Side-chain replacements in an antibody Fv against a Bacillota transcriptional repressor

The target was a transcriptional repressor from Bacillota, or possibly one domain of it.

Target sequence: MISLKDLKKKVKENGYKLTPQRKAILKVLIGHNKHFISAEDILKETIKIYPNLNITTIYRNLEILEDINMLHKTKDNNTALYCLICEESHHHHIICKICGKTEIIDFCPLKKFSDLVKEKNFILTDHKIELYGYCEDCKKDLNP

Starting Fv, with heavy chain (HC) and light chain (LC) each numbered sequentially: VH: QITLKESGPTLVKPTQTLTLTCTVSGFDMTKVNFHWIRQPPGKALEWLGVIWLNGDKSYNAAFMSRLTITKDNSKNQVVLTMNNMDPVDTATYYCARFDRNRHKMDYWGQGTLVTVSS VL: DIQMTQSPSSLSASVGDRVTITCKASQDIFRHVAWYQQKPGKAPKLLIYDIVSRNTGVPDRFSGSGYGTDFTFTISSLQPEDIATYFCQQIYEPPLTFGQGTKLEIK

In silico complex, binder last:
Amino acid sequence: MISLKDLKKKVKENGYKLTPQRKAILKVLIGHNKHFISAEDILKETIKIYPNLNITTIYRNLEILEDINMLHKTKDNNTALYCLICEESHHHHIICKICGKTEIIDFCPLKKFSDLVKEKNFILTDHKIELYGYCEDCKKDLNP
Amino acid sequence: QITLKESGPTLVKPTQTLTLTCTVSGFDMTKVNFHWIRQPPGKALEWLGVIWLNGDKSYNAAFMSRLTITKDNSKNQVVLTMNNMDPVDTATYYCARFDRNRHKMDYWGQGTLVTVSS
Amino acid sequence: DIQMTQSPSSLSASVGDRVTITCKASQDIFRHVAWYQQKPGKAPKLLIYDIVSRNTGVPDRFSGSGYGTDFTFTISSLQPEDIATYFCQQIYEPPLTFGQGTKLEIK
Repeated sequence: MISLKDLKKKVKENGYKLTPQRKAILKVLIGHNKHFISAEDILKETIKIYPNLNITTIYRNLEILEDINMLHKTKDNNTALYCLICEESHHHHIICKICGKTEIIDFCPLKKFSDLVKEKNFILTDHKIELYGYCEDCKKDLNP
Repeated sequence: QITLKESGPTLVKPTQTLTLTCTVSGFDMTKVNFHWIRQPPGKALEWLGVIWLNGDKSYNAAFMSRLTITKDNSKNQVVLTMNNMDPVDTATYYCARFDRNRHKMDYWGQGTLVTVSS
Repeated sequence: DIQMTQSPSSLSASVGDRVTITCKASQDIFRHVAWYQQKPGKAPKLLIYDIVSRNTGVPDRFSGSGYGTDFTFTISSLQPEDIATYFCQQIYEPPLTFGQGTKLEIK
């Protein structure tokens, strides 16, 4: 569970002011904890709290929060998606192929992939890892 | 096998201090938050407070002056202390864990009924 | 504090009926709602969290929907063992407040 008080503290500790706009953005990000959300959808929900806010302000704040290590950023079909960091490590997902249930994997083999890529004379800049399978509920429906 | 079990006195006199212990097993208690909830007979559940992973606490404002939550990882225990008990505090008291990775309060103790009377 | 207003307070239905319970939050809790079943003398049992996610071992006749302030819990085909009181809870911010409960009885 993520506390708005702790997020506000982290922003202040990194030298940034807690503007009303930034507070509203943090509330929306907490509201979508454990889910990735686009900047456009963040705007859509944030304007319900702070009506005079545009997409440029959203992107500026997302960049700040990412720079102070408060957000994960990923891509889905060339759309950037964002999620709060609850923990200091990378998270990957396993997705049920039938019902779409998603669980977090607390392991990232990025260092090993970086070493392998370096052996091929490449520099690793990005990765996307998605795992698929069957959740316990859907596993029961899969009789051999 | 994940278990939580509340233990402590079942009868407390007015003005006395209640101490309840939640003993947990089957999981790493350093990875979850712990909550205390109570339910007066025939009434709705009331959230009392939480102890966070880092040892910080958040309490319901209605009880905050009387309430202390602590934990001891070496004993697998979470402890609720509530001062100055009154007959209106008669309730079943529950401890529950919160899985922060899945954002759910998935396991509850069986609860213990505490009666406050002379 | 966020108030959770649940309706109806009691409900009587027949086996096989579709049962619907609603919960309204006094402010936006986004997706952070949970639904519990409580049988007499027992602790609450988590059924649904994150609006639609069933907890482990929960039958698929139990489902949830909604977003923001308005949430719905549904039993698609009522079974005799579903006699209980049902609660919603907001898990967005402390205090993690509960609805008043819906007592479900079978005719």

All structures here were computer models of the target with its binder, and all binding outcomes were predicted from them rather than measured.

The first variant changed HC Asn33 to Asp in CDR-H1, and predicted affinity increased. Asn had only grazed target Met1, whereas Asp formed a hydrogen bond to its backbone. A carboxylate is a stronger acceptor than an amide of similar size, which probably suited the start of the target chain. This variant became the parent, the design on which further replacements were made.

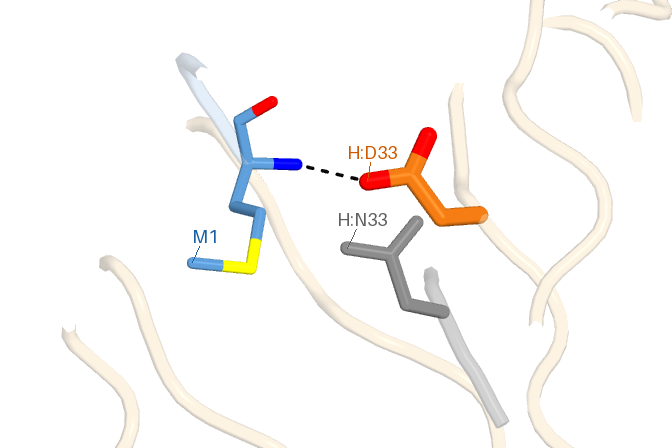
HC Asn33 to Asp beside target Met1, with the old side chain in gray, the new one in orange and the target in blue. These views use one predicted model apiece and draw its polar contacts as dashes; some don't hold up in repeat predictions, and the text doesn't count them.

Replacing LC Ser53 with Thr in CDR-L2 left the ranking about the same. Both residues carry a hydroxyl, and both hydrogen-bonded to target Lys101, so the extra methyl group apparently added little. The parent kept Ser.

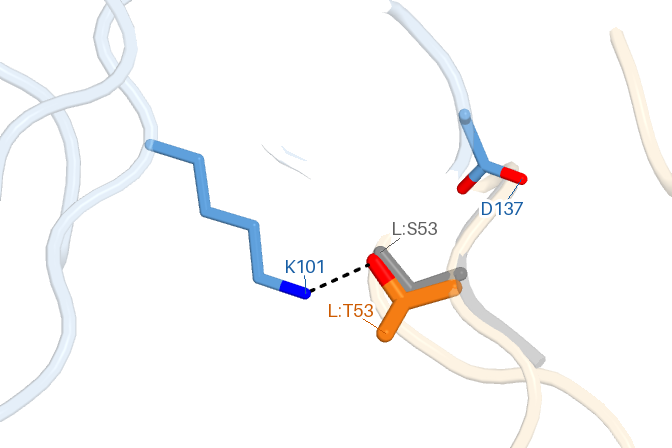
LC Ser53 to Thr, with target Lys101 and Asp137.

LC Arg31 to Pro, in CDR-L1, was strongly disfavored by the calculation. Arg had rested against target His35 and hydrogen-bonded to it. The Pro variant could not be placed reliably on the target, so its contacts were unknown. Proline lacks the reach and hydrogen-bond donors of arginine and also restricts the backbone, any of which could have mattered. Arg stayed.

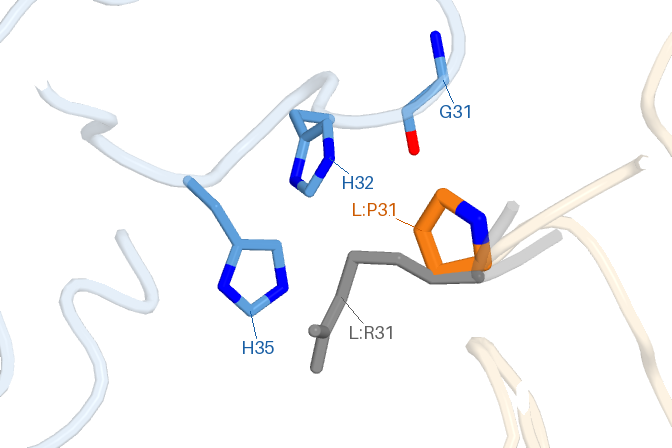
LC Arg31 to Pro, overlaid on the parent's pose, with target Gly31, His32 and His35.

With HC His103 changed to Asn in CDR-H3, the modelled interaction got stronger. His had packed against target Met1, while the smaller Asn made only light contact with target Met1, Asn33 and Lys34. Elsewhere, HC Arg102 lost its salt bridge to target Glu103, and HC Asp56 came near the like charge of target Asp6. These contacts did not explain the gain. The variant became the new parent.

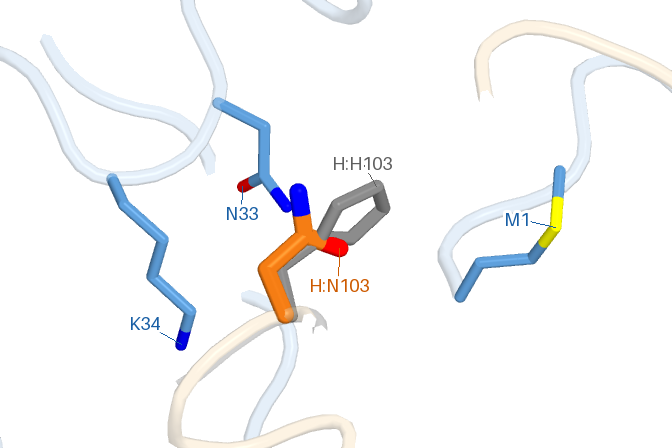
HC His103 to Asn, with target Met1, Asn33 and Lys34.

HC Ser58 to Asp, in CDR-H2, made no appreciable difference to predicted affinity. Ser had no consistent contact with the target, and Asp formed a salt bridge with target Lys5, although LC Asp50 stopped packing against target His35. The two changes may have offset each other, or the new charge pair may have been worth little in competition with water. Ser was retained.

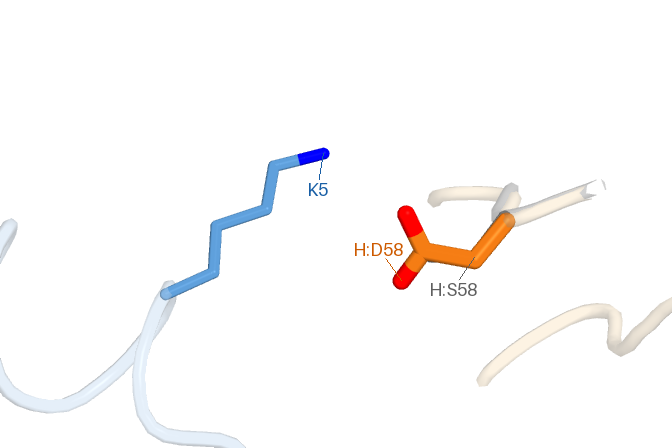
HC Ser58 to Asp, with target Lys5.

A variant with LC Val52 changed to Arg in CDR-L2 ranked level with the parent. Val had just brushed target Asp137; the longer Arg lay against it and made a salt bridge with target Asp141. HC Arg102 also regained its bridge to target Glu103. However, a backbone hydrogen bond between HC Arg100 and target Lys34 disappeared, as did the packing of LC Asp50 against target His35. The replacement was not carried forward.

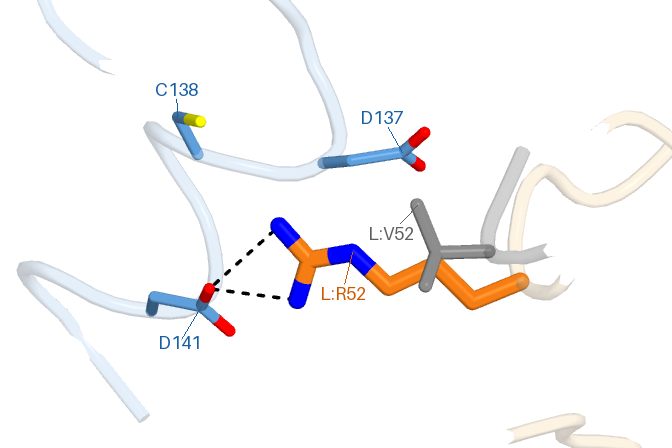
LC Val52 to Arg, with target Asp137, Cys138 and Asp141.

HC Asn101 to Ser, in CDR-H3, was neither favored nor disfavored. The backbone hydrogen bond to target Lys34 survived, but the shorter side chain gave up contact with target Ile104, suggesting that this packing contributed little. Asn remained in the parent.

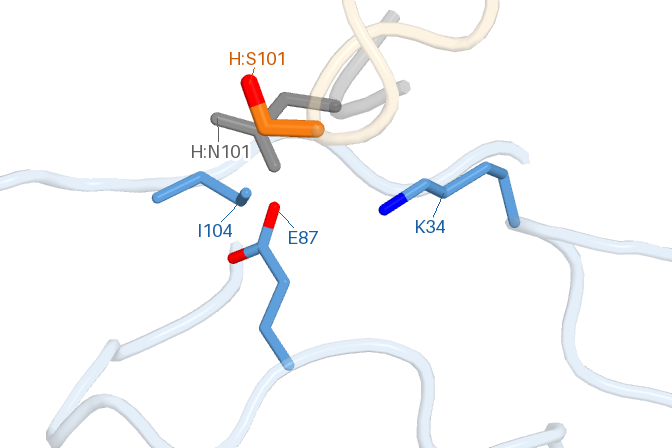
HC Asn101 to Ser, with target Lys34, Glu87 and Ile104.

When LC Phe30 was changed to Lys in CDR-L1, predicted affinity decreased sharply. The ring had covered a helical patch made of target Val28, Gly31 and Glu45, and the Lys variant gave no trustworthy binding arrangement. Glycine leaves a flat spot on a helix where an aromatic ring can lie. A flexible, charged chain was probably a poor substitute, even with a glutamate nearby. Phe was kept.

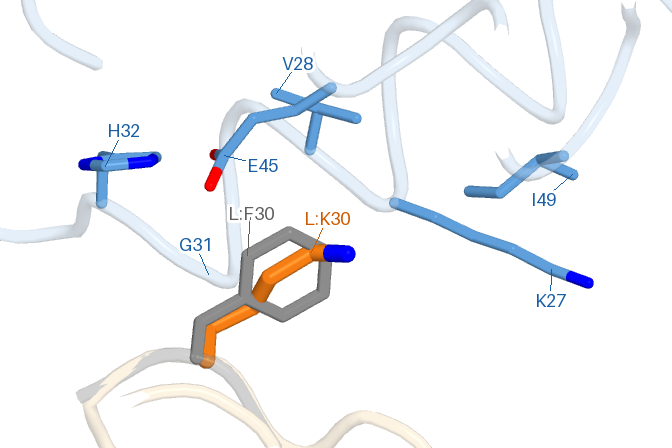
LC Phe30 to Lys, overlaid on the parent's pose, with target Val28, Gly31, Glu45 and their neighbors.

LC Val52 to Ser left the modelled interaction about as strong as before. Like Val, Ser only skimmed target Asp137, and a new salt bridge between HC Arg102 and target Asp106 brought no evident benefit. The position seemed tolerant of both size and polarity, and the parent was unchanged.

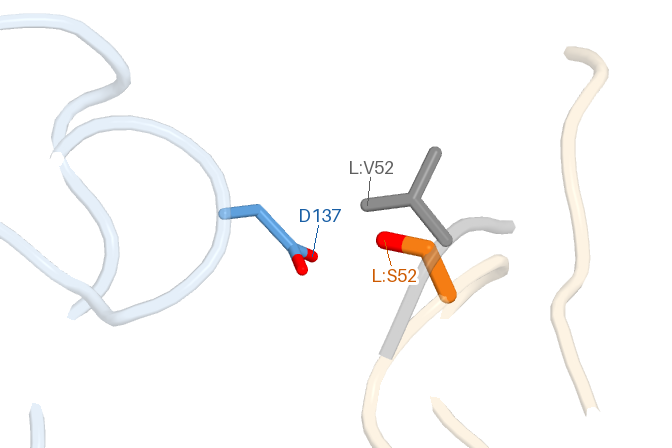
LC Val52 to Ser, with target Asp137.

Changing LC His32 to Gln in CDR-L1 gave a variant that ranked higher. Both side chains hydrogen-bonded to the backbone of target Ile30 and Gly31 and sat against that glycine, so the differences lay elsewhere. LC Phe30 gained contact with target His32, LC Arg31 formed a backbone-to-backbone hydrogen bond with target Gly31, and HC Arg102 paired with target Asp106, while HC Arg100 lost its backbone hydrogen bond to target Lys34. The more flexible Gln may have let CDR-L1 settle closer to the end of the target helix. This variant took over as parent.

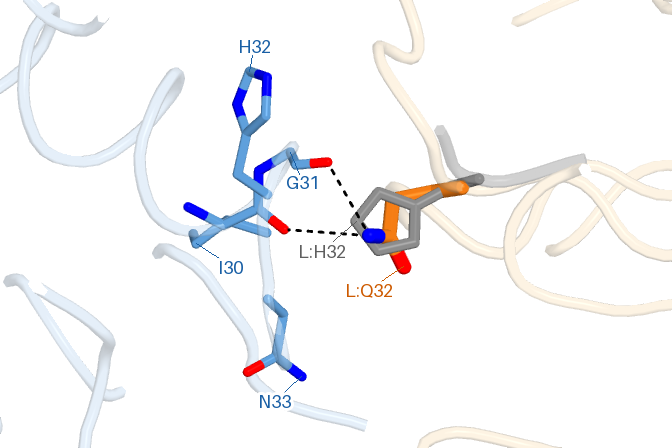
LC His32 to Gln, with target Ile30, Gly31, His32 and Asn33.

LC Val52 to Arg was tried again on this parent, and predicted affinity was essentially unchanged. Arg once more turned a glancing contact with target Asp137 into packing and bridged to target Asp141, while HC Arg102 lost its pairing with target Asp106. In both backgrounds, then, the added salt bridge came with losses elsewhere. Val stayed.

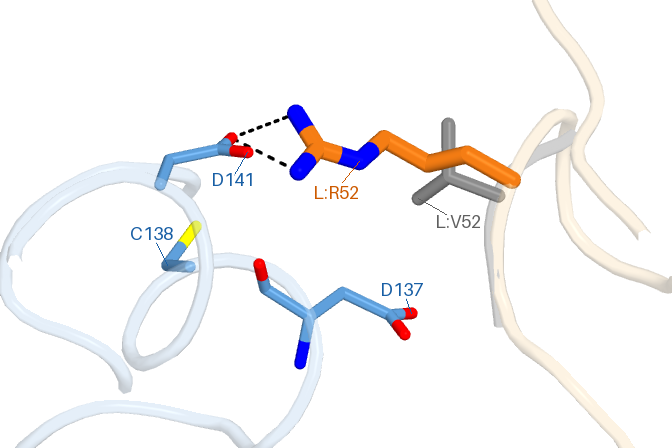
LC Val52 to Arg on the parent carrying LC Gln32, with target Asp137, Cys138 and Asp141.

The calculation showed no real preference when LC Ile91 was changed to Thr in CDR-L3. Both branched side chains made only marginal contact with target Met1, so there was probably little to gain or lose. The parent kept Ile.

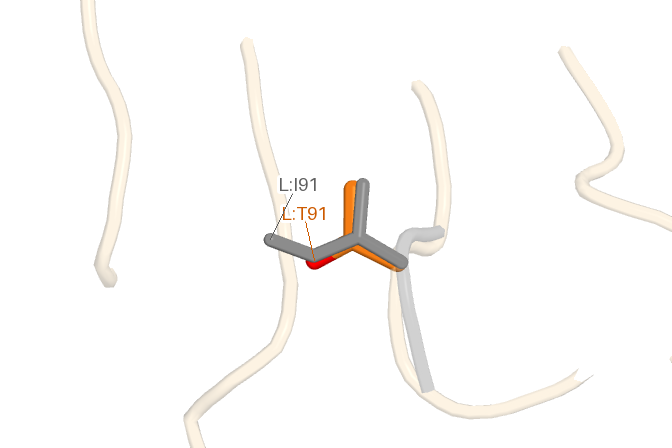
LC Ile91 to Thr, with no target residue near enough to be drawn.

LC Tyr92 to Trp, also in CDR-L3, made the modelled interaction much weaker. Tyr had lain against target Ile30 and Gly31 and hydrogen-bonded to the backbone of target Lys27. Trp touched all three but lost the hydrogen bond. LC Gln32 also stopped packing against target Gly31, and HC Arg100 lost a hydrogen bond to the backbone of target Met1. The bulkier ring, with no hydroxyl, probably disturbed a close fit, and the separation of HC Asp56 from target Asp6 did not compensate. Tyr was retained.

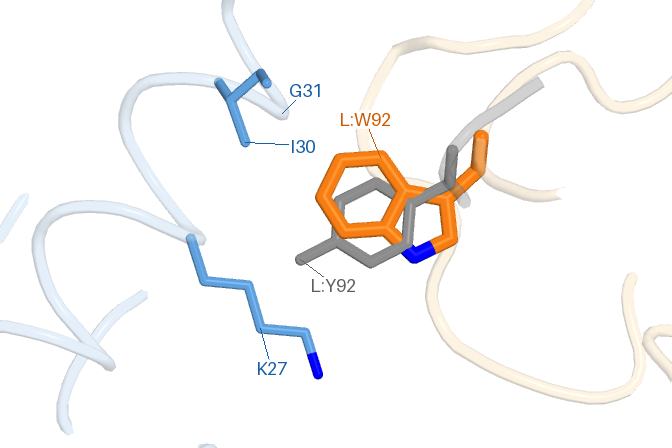
LC Tyr92 to Trp, with target Lys27, Ile30 and Gly31.

The variant with LC Leu96 changed to Lys in CDR-L3 ranked far lower. Leu had packed against target Met1, whereas Lys merely grazed target Ile2. Target Met1 also lost its hydrogen bond with HC Asp33 and its contact with HC Trp52. A positive charge in this largely hydrophobic pocket likely dislodged the methionine from both chains. Leu remained.

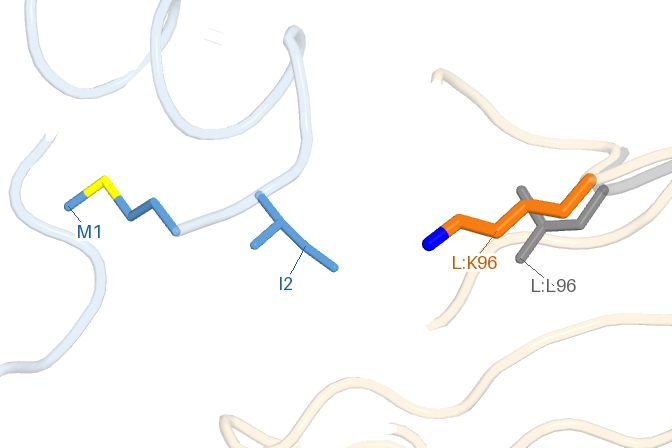
LC Leu96 to Lys, with target Met1 and Ile2.

Predicted affinity held steady when the framework residue LC Tyr49 was changed to Phe. Tyr had made faint contact with target Lys101 and Glu103, and Phe made none that persisted, while LC Arg54 gained a salt bridge to target Glu136. The hydroxyl appeared dispensable, but the replacement was not adopted.

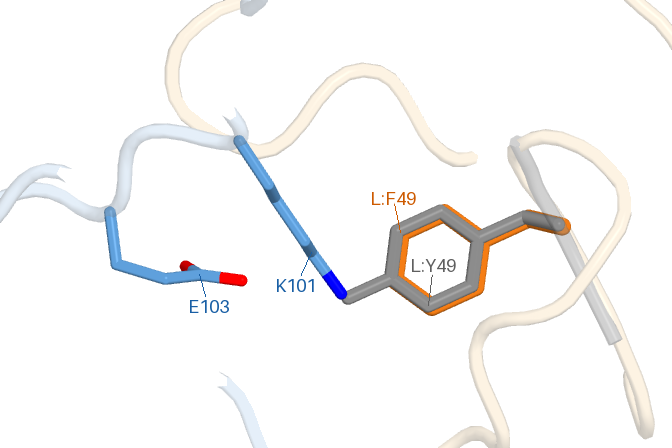
LC Tyr49 to Phe, with target Lys101 and Glu103.

The best design combined HC Asn33 to Asp, HC His103 to Asn and LC His32 to Gln. It ranked far higher than the start, and its interface was predicted with moderate confidence.

Final sequence: VH: QITLKESGPTLVKPTQTLTLTCTVSGFDMTKVDFHWIRQPPGKALEWLGVIWLNGDKSYNAAFMSRLTITKDNSKNQVVLTMNNMDPVDTATYYCARFDRNRNKMDYWGQGTLVTVSS VL: DIQMTQSPSSLSASVGDRVTITCKASQDIFRQVAWYQQKPGKAPKLLIYDIVSRNTGVPDRFSGSGYGTDFTFTISSLQPEDIATYFCQQIYEPPLTFGQGTKLEIK

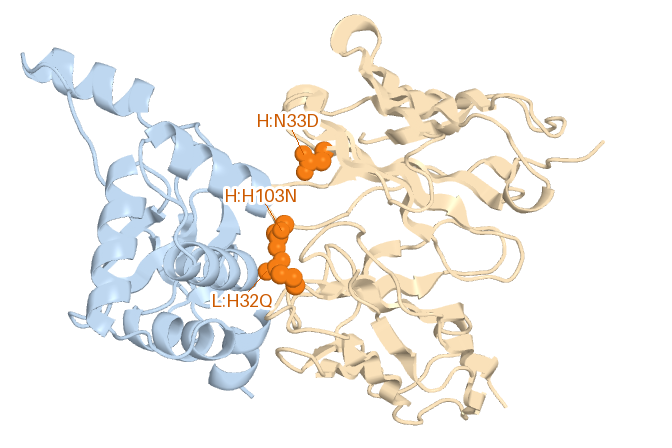
The final complex, with the target in pale blue, the binder in pale orange and the side chains that differ from the start as orange spheres.

Against this target, the predictions favored a binder that held two sites. One was target Met1, enclosed by hydrophobic HC Trp52, HC Phe98, LC Pro94 and LC Leu96, with HC Asp33 and HC Arg100 bonding to its backbone. Nearby, Asn was preferred to His at HC position 103; it hydrogen-bonded to target Asn33 in the final model, though the reason for its advantage remained unclear.

The other site ran from target Lys27 to His35. Here the calculation favored an aromatic ring at LC position 30, a long hydrogen-bond donor at LC 31, the flexible amide of Gln at LC 32, and Tyr at LC 92 to reach the target backbone. It disfavored Lys in place of LC Phe30 or Leu96, Pro at LC 31 and Trp at LC 92. Extra salt bridges at the rim and conservative swaps at lightly engaged positions brought no predicted gain.